The target is an SGNH hydrolase-type esterase domain-containing protein from Bacillales.

Target sequence: MENRVFYIALGDSLTAGVGASTHDRSFTASFFQAIKQTKECQYMNLGKSGRSSGELLQFLINSKIRDVLKRATHITITTGGIDMIRAYQNNVSFLEYVRTIQTLKQNLRHILRDITEANPNTQVFLMGLYNPGTLDHKLYELANKLIRRINKLYEETAKQFSVHTINPMDSFLNKPHLLADEVHPNDLGYRVISDLFLNKQKFAVPT

Starting minibinder sequence: DDDDDDEEEEYEFRIANFRVLDDVVDYMFEGLDEDVLTEKIAKIMRGLSKKLQKRFEKSFNEGDEEAREIWRKVEEELEEE

Computed backbone of the complex, before any changes:
């Protein structure tokens, strides 16, 4: 069992590495390279562009996916960004925003429960949200405030399942040069994300 | 062009929507007192045209009983100034 790594990356376009110049520059590839100990270590990227938190939950119902999760030593999760981006882009009412946030929290709880029930011995890392931002000062600041509250919900939910959280909010604050497009990180942004996961992983590993 | 006024009104609504949302999330998940929530929403509404206030009222009335009760208290605050 000599430090074998089987890394499963779950989530959305961030896990899929959209915006990176090559897959090797994605955060999941960088994270795997840093944690693997031998060439026998395995990595599986199950990210999908545009996948909402509800779609990730539905994806995890698949028995083949659950069998893969049972073998994982490390799991990273990115989700919820498209849930909130869709609400923002559609200019939904505050009530629809509230329902989106409530649904997101419920989906996170179910996702983490399903993962930790399938494999109680794996290390799980959940990344919160960042503000991809526009140059509109008022809306940007209000969105930052909301995203900080949502990331608090991520942390509270993750704590219920002994899941580690990564909060990228401050790392991306007012840093449009980390983005490849309006929402996705570029290579520099993905390096920032991988460093956050590695820092959390370093403190999470007992020797 | 008339679109400038519509864009200004929609922007004003988006700002208010985020402010109301922040206060509601604080109430629902972080323990903000309901009376403080009501006062904060009323203050935001006072800054809006009657047209936009009615747009918010419609949103609240499509909510559950708690949402409608909160709006009723907001209306009481608007009457008191």
């Amino acid at each position: 069992m000599e430090n074998r790594v089987f890394y499963i990356a779950l989530g959305d376009s961030l896990t899929a590495g959209v915006g990176a110049s090559t897959h090797d520059r994605s955060f999941t590839a960088s994270f795997f390279q840093a944690i693997k100990q031998t060439k026998e270590c395995q990595y599986m990227n199950l990210g999908k562009s545009g996948r909402s938190s509800g779609e990730l939950l539905q994806f995890l119902i698949n028995s083949k996916i659950r069998d893969v999760l049972k073998r994982a030593t490390h799991i990273t999760i990115t989700t919820g960004g498209i849930d909130m981006i869709r609400a923002y882009q559609n200019n939904v009412s505050f009530l629809e925003y509230v329902r989106t946030i409530q649904t997101l929290k419920q989906n996170l709880r179910h996702i983490l429960r399903d993962i930790t029930e399938a494999n109680p011995n794996t290390q799980v890392f959940l990344m919160g949200l960042y503000n991809p931002g526009t140059l509109d000062h008022k809306l940007y600041e209000l969105a930052n405030k909301l995203i900080r509250r949502i990331n608090k919900l991520y942390e509270e939910t993750a704590k219920q399942f002994s899941v580690h959280t990564i909060n990228p909010m401050d790392s991306f604050l007012n840093k449009p040069h980390l983005l490849a497009d309006e929402v996705h990180p570029n290579d520099l942004g993905y390096r920032v994300i991988s460093d956050l996961f590695l820092n959390k992983q370093k403190f999470a590993v007992p020797t | 062009d008339d679109d400038d006024d519509d864009e200004e009104e929609e922007y004003e609504f988006r700002i208010a929507n985020f402010r109301v949302l922040d206060d509601v999330v604080d109430y629902m998940f972080e323990g903000l007192d309901e009376d403080v929530l009501t006062e904060k929403i009323a203050k935001i509404m006072r800054g809006l045209s009657k047209k936009l206030q009615k747009r918010f009222e419609k949103s609240f009335n499509e909510g559950d009983e708690e949402a409608r009760e909160i709006w009723r208290k907001v209306e009481e605050e608007l009457e008191e100034e």

All structures and binding outcomes here are computed predictions, not measurements.

## Candidate 1

Binder phenylalanine 18 changes to glutamine, and arginine 55 to tryptophan. Phe18, on helix 1, sits among target Tyr88, Tyr97, Leu139, Leu142 and Leu146, while Arg55, on helix 3, has no stable target contact. The predicted loss is large, so the starting design remains the parent sequence. The variant cannot be placed reliably. A polar amide probably suits this hydrophobic pocket poorly, though Trp55 may contribute.

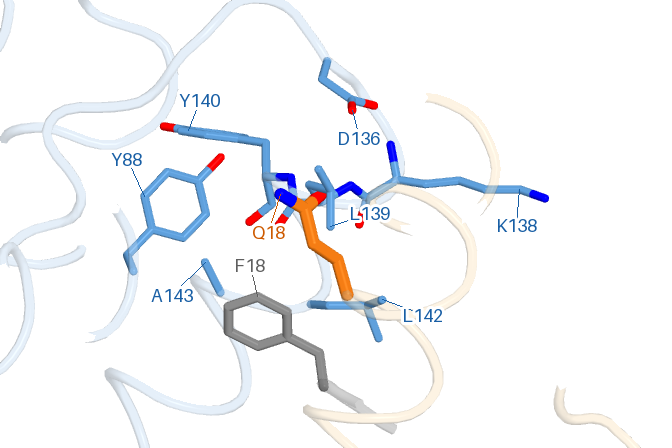
Phenylalanine 18 to glutamine, overlaid on the earlier pose near target Tyr88, Leu139 and Leu142, with the old side chain gray, the new one orange and target residues blue. Only one of the repeated predictions is pictured each time, with dashes for its possible hydrogen bonds; only those that persist from model to model count as bonds in the text.

## Candidate 2

The substitutions are asparagine 17 to tryptophan and valine 25 to phenylalanine. Asn17 hydrogen-bonds to the target backbone at Val92 and Phe94, and Val25 touches target Arg149. Predicted binding is essentially unchanged, and neither is kept. Trp17 meets target Phe94 and Tyr97, while Phe25 reaches Ile101, Arg149 and Leu153. The added packing may only offset the lost hydrogen bonds.

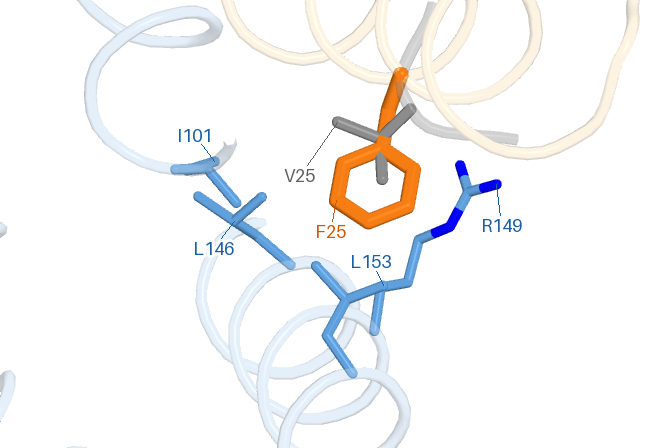
Valine 25 to phenylalanine, with target Ile101, Leu146, Arg149 and Leu153.

## Candidate 3

Tyrosine 11 changes to arginine, and serine 59 to aspartate. Tyr11 hydrogen-bonds to target Asp136 and touches Leu139; Ser59 rests against target Phe94. A predicted gain makes this the new parent sequence. Arg11 forms a salt bridge with target Asp136, and Asp59 touches target Ser93. The charge pairing could help, but neither substitution can be credited alone.

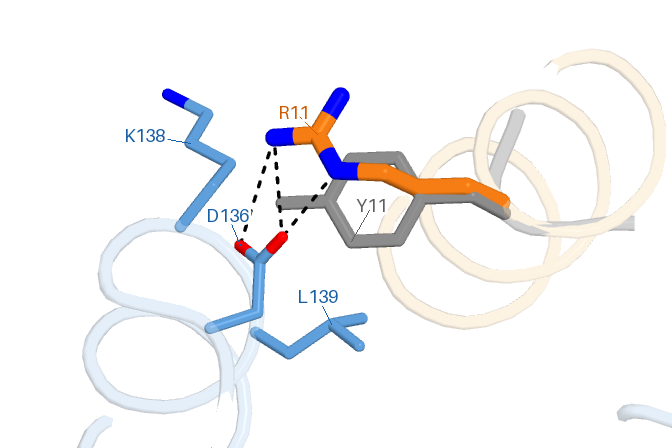
Tyrosine 11 to arginine, with target Asp136, Lys138 and Leu139.

## Candidate 4

This candidate pairs arginine 14 to histidine with leucine 21 to tyrosine. Arg14 hydrogen-bonds to target Asn91 and the Tyr88 backbone, while Leu21 lies against target Tyr97 and Leu146. The result is a large predicted loss, and the parent sequence stands. No reliable binding arrangement emerges. Tyrosine may be too bulky or polar here, although its effect cannot be separated from that of His14.

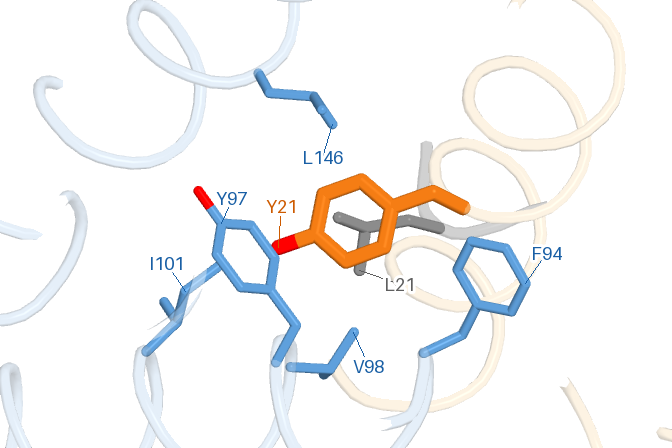
Leucine 21 to tyrosine, with target Phe94, Tyr97, Val98, Ile101 and Leu146.

## Candidate 5

Arginine 11, the salt-bridge partner of target Asp136, changes to alanine. The prediction holds level, and Arg11 stays. Ala11 makes no lasting target contact. Elsewhere, binder Asp22 loses its salt bridges while Asp26 gains one with target Lys145. The pairing with Asp136 appears dispensable.

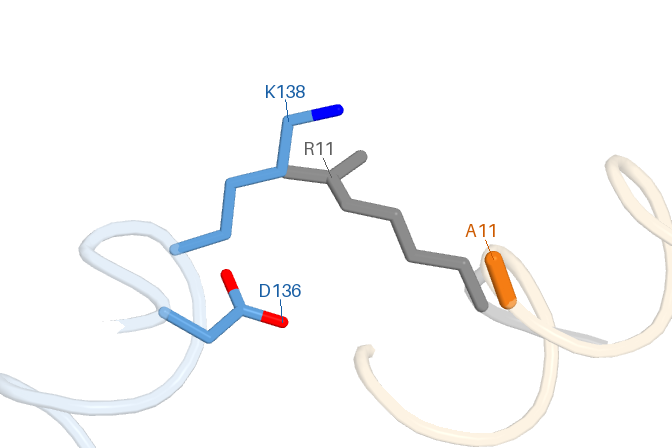
Arginine 11 to alanine, with target Asp136 and Lys138.

## Candidate 6

Phenylalanine 18 changes to tyrosine within the pocket of target Tyr88, Tyr97, Leu139, Leu142 and Leu146. There is no clear predicted gain or loss, so Phe18 stays. Tyr18 keeps those neighbors and adds a hydrogen bond to Tyr97, while binder Arg14 loses its bond to the target backbone. The pocket seems to accept either aromatic ring, with no net benefit from the hydroxyl.

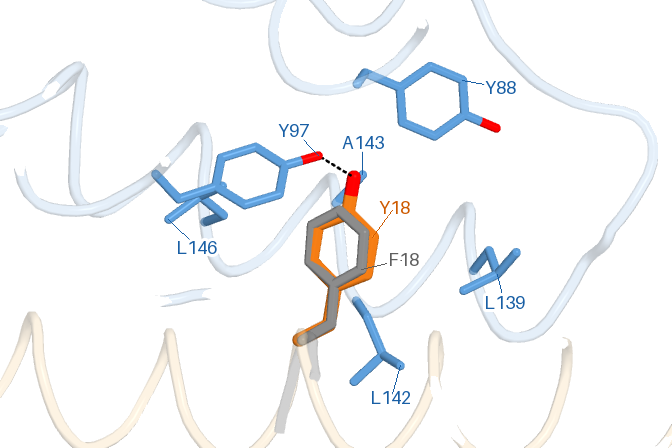
Phenylalanine 18 to tyrosine, with target Tyr88, Tyr97, Leu139, Leu142 and Leu146.

## Candidate 7

The substitution is arginine 14 to leucine. Arg14 hydrogen-bonds to target Tyr88 and Asn91 and also touches Leu139. Modelled binding stays about the same, and the parent sequence is retained. Leu14 only grazes Asn91 and Leu139, suggesting that the arginine's hydrogen bonds are not essential.

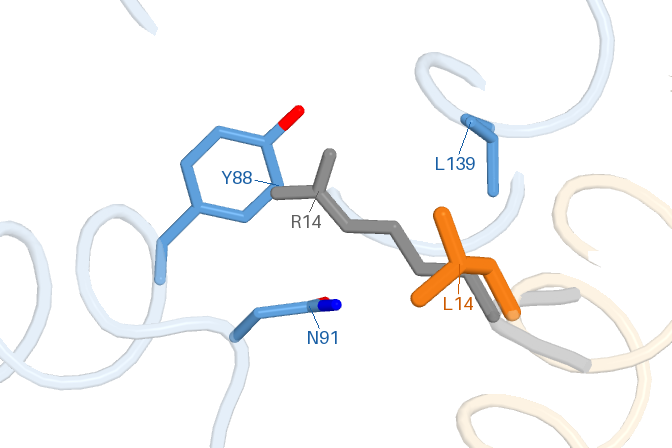
Arginine 14 to leucine, with target Tyr88, Asn91 and Leu139.

## Candidate 8

Aspartate 22, which forms salt bridges with target Lys145 and Arg149, changes to isoleucine. This brings a predicted gain, and Ile22 joins the parent sequence. It nestles against target Leu142, Lys145, Leu146 and Arg149. Lysine and arginine have long hydrocarbon stems that, together with the leucines, can offer a nonpolar surface. Covering it is probably worth more than salt bridges that compete with water.

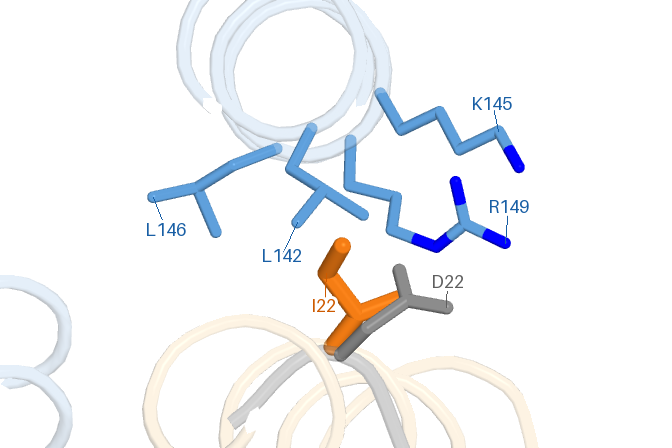
Aspartate 22 to isoleucine, with target Leu142, Lys145, Leu146 and Arg149.

## Candidate 9

Leucine 21 changes to phenylalanine, and phenylalanine 56 to threonine. Leu21 contacts target Tyr97 and Leu146, while Phe56 reaches from helix 3 to target Phe94. A large predicted loss follows, and both are dropped. Phe21 adds contacts with target Val98 and Ile101, but Thr56 no longer engages the target. Crowding at position 21, uncovering Phe94, or both could be responsible.

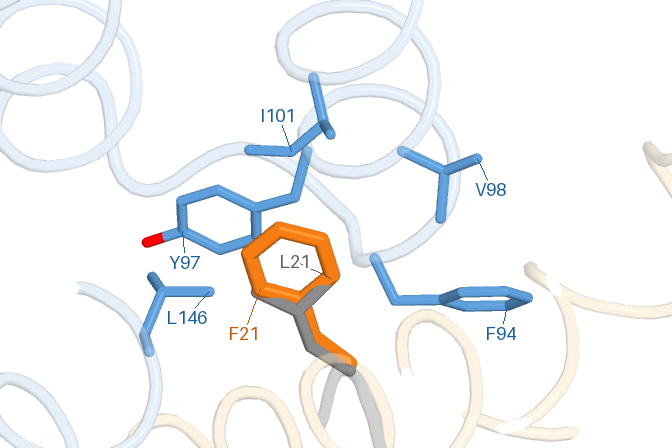
Leucine 21 to phenylalanine, with target Phe94, Tyr97, Val98, Ile101 and Leu146.

## Candidate 10

The substitutions are phenylalanine 29 to glutamate and glutamate 75 to lysine. Phe29 touches target Ile101, Lys105 and Leu153; Glu75, on helix 4, has no consistent target partner. The predicted effect is neutral, and neither is carried forward. Glu29 forms a salt bridge with Lys105 and still touches Leu153, while Lys75 stays unengaged. The new charge pair may compensate for reduced packing.

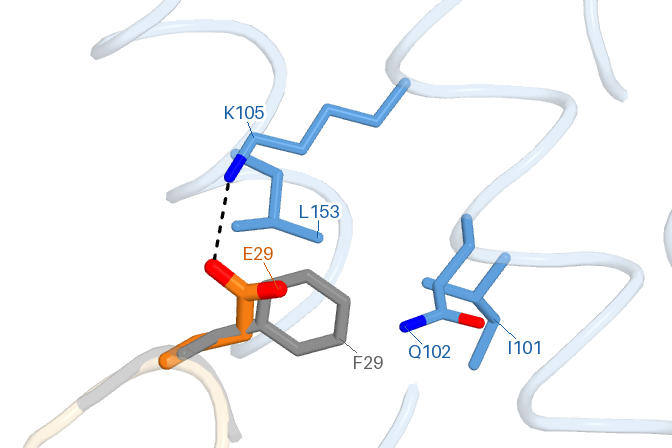
Phenylalanine 29 to glutamate, with target Ile101, Gln102, Lys105 and Leu153.

## Candidate 11

Phenylalanine 60, which leans on target Phe94 from helix 3, changes to tyrosine. The candidate shows a large predicted loss, so Phe60 stays. Tyr60 still touches Phe94, and the contacts do not explain the result. One possibility is that the hydroxyl is buried without a partner.

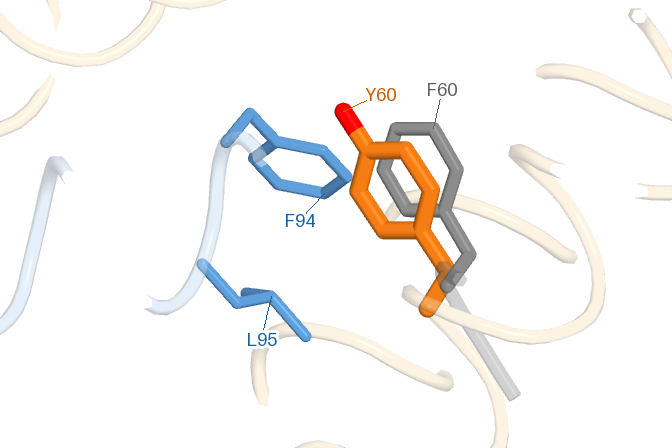
Phenylalanine 60 to tyrosine, with target Phe94 and Leu95.

## Candidate 12

Isoleucine 22, in contact with target Leu142, Lys145, Leu146 and Arg149, changes to leucine. Predicted binding hardly moves, and Ile22 is retained. Leu22 misses Leu142 but keeps the other partners, so a similarly sized aliphatic side chain appears sufficient.

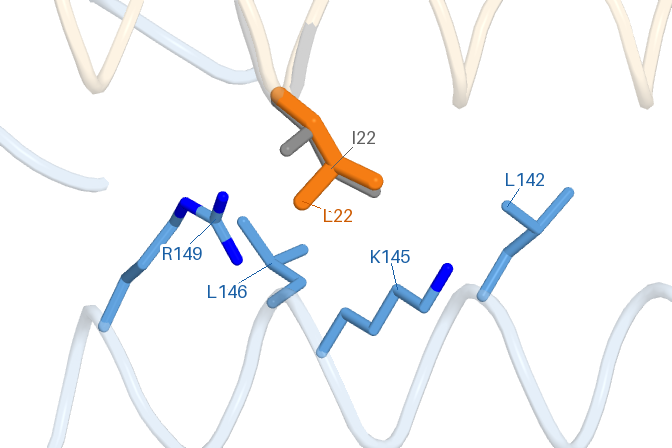
Isoleucine 22 to leucine, with target Leu142, Lys145, Leu146 and Arg149.

## Candidate 13

This candidate combines arginine 11 to tyrosine with isoleucine 22 to leucine. Arg11 pairs with target Asp136, and Ile22 covers the patch around target Leu146. Neither a predicted gain nor a loss results, leaving the parent sequence as it is. Tyr11 regains its Asp136 hydrogen bond and its contact with target Leu139, while Leu22 again misses target Leu142. The tolerance at position 11 hints that Asp59 mattered in candidate 3, though that substitution is never tested alone.

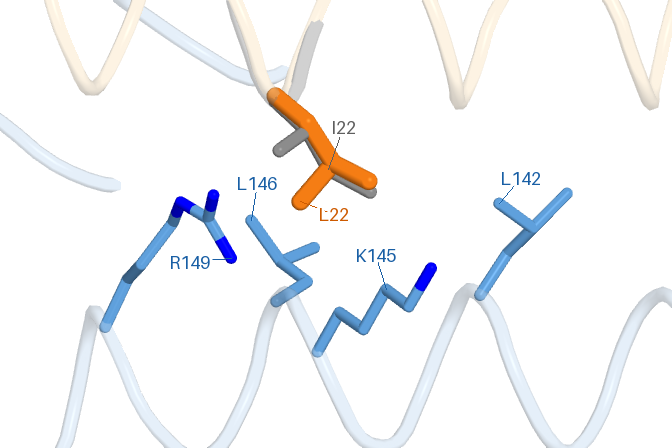
Isoleucine 22 to leucine in this candidate, with target Leu142, Lys145, Leu146 and Arg149.

## Candidate 14

Arginine 14 changes to histidine, and isoleucine 22 to methionine. Arg14 contacts target Tyr88, Asn91 and Leu139; Ile22 contacts target Leu142, Lys145, Leu146 and Arg149. The pair gives a predicted loss and is discarded. His14 touches only Asn91, without hydrogen bonding, and Met22 loses Leu142. Leucine gives up similar contacts at either position without penalty, so the cause may instead be histidine's shape or methionine's flexibility.

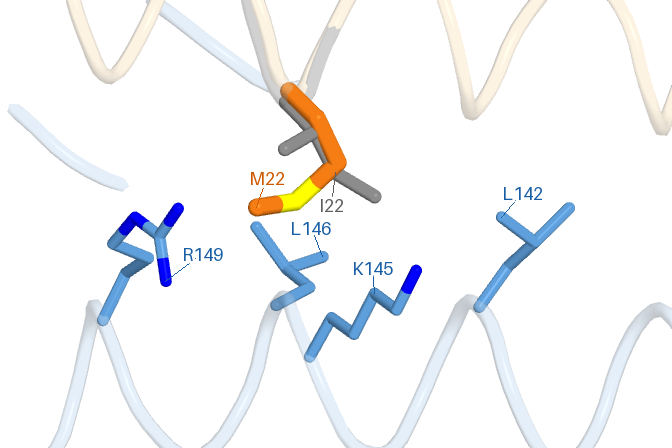
Isoleucine 22 to methionine, with target Leu142, Lys145, Leu146 and Arg149.

## Candidate 15

Isoleucine 22, seated among target Leu142, Lys145, Leu146 and Arg149, changes to phenylalanine. The outcome is a predicted loss, and Ile22 stays. Phe22 touches Lys145 and Arg149 but neither leucine, suggesting that the ring is too large to settle into the patch.

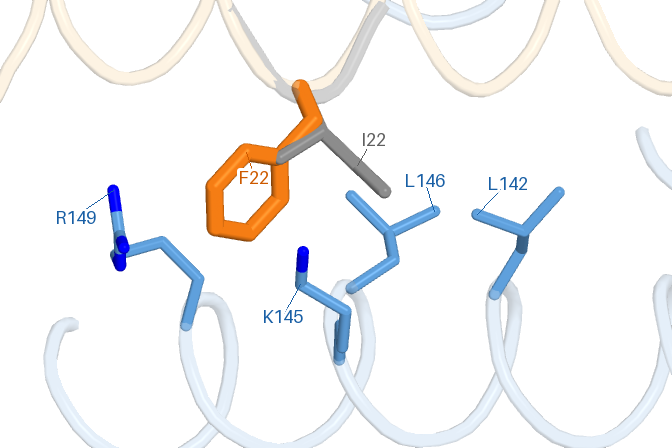
Isoleucine 22 to phenylalanine, with target Leu142, Lys145, Leu146 and Arg149.

## What the predictions favor

The best design is candidate 8, a large predicted gain over the start, with a confidently modelled interface. It carries tyrosine 11 to arginine, aspartate 22 to isoleucine and serine 59 to aspartate.

Final sequence: DDDDDDEEEEREFRIANFRVLIDVVDYMFEGLDEDVLTEKIAKIMRGLSKKLQKRFEKDFNEGDEEAREIWRKVEEELEEE

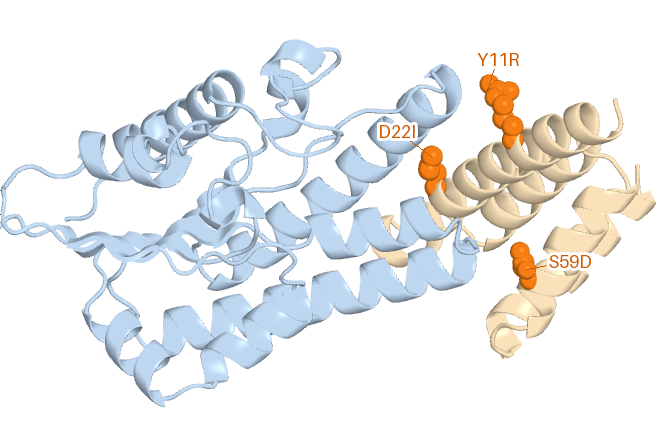
The final complex, with the target pale blue, the binder pale orange and side chains that differ from the start as orange spheres.

The predictions favor a hydrophobic face on binder helix 1. Position 18 suits phenylalanine or tyrosine in the target's tyrosine and leucine pocket. Position 22 suits isoleucine or leucine over aspartate or phenylalanine, despite the positive charges nearby. Leucine is the safest choice at 21, although aromatic replacements are tested only alongside other substitutions. On helix 3, the predictions favor keeping Phe56 and Phe60 against target Phe94, with the clearer evidence for Phe60.

Binder positions 11 and 29 appear more permissive, and 14 accepts arginine or leucine. Asp59 is worth retaining, though it has no steady target contact in the final model. The predictions argue against tyrosine at 60 and, less certainly because they come from paired substitutions, against histidine at 14, glutamine at 18, aromatics at 21, methionine at 22 and threonine at 56.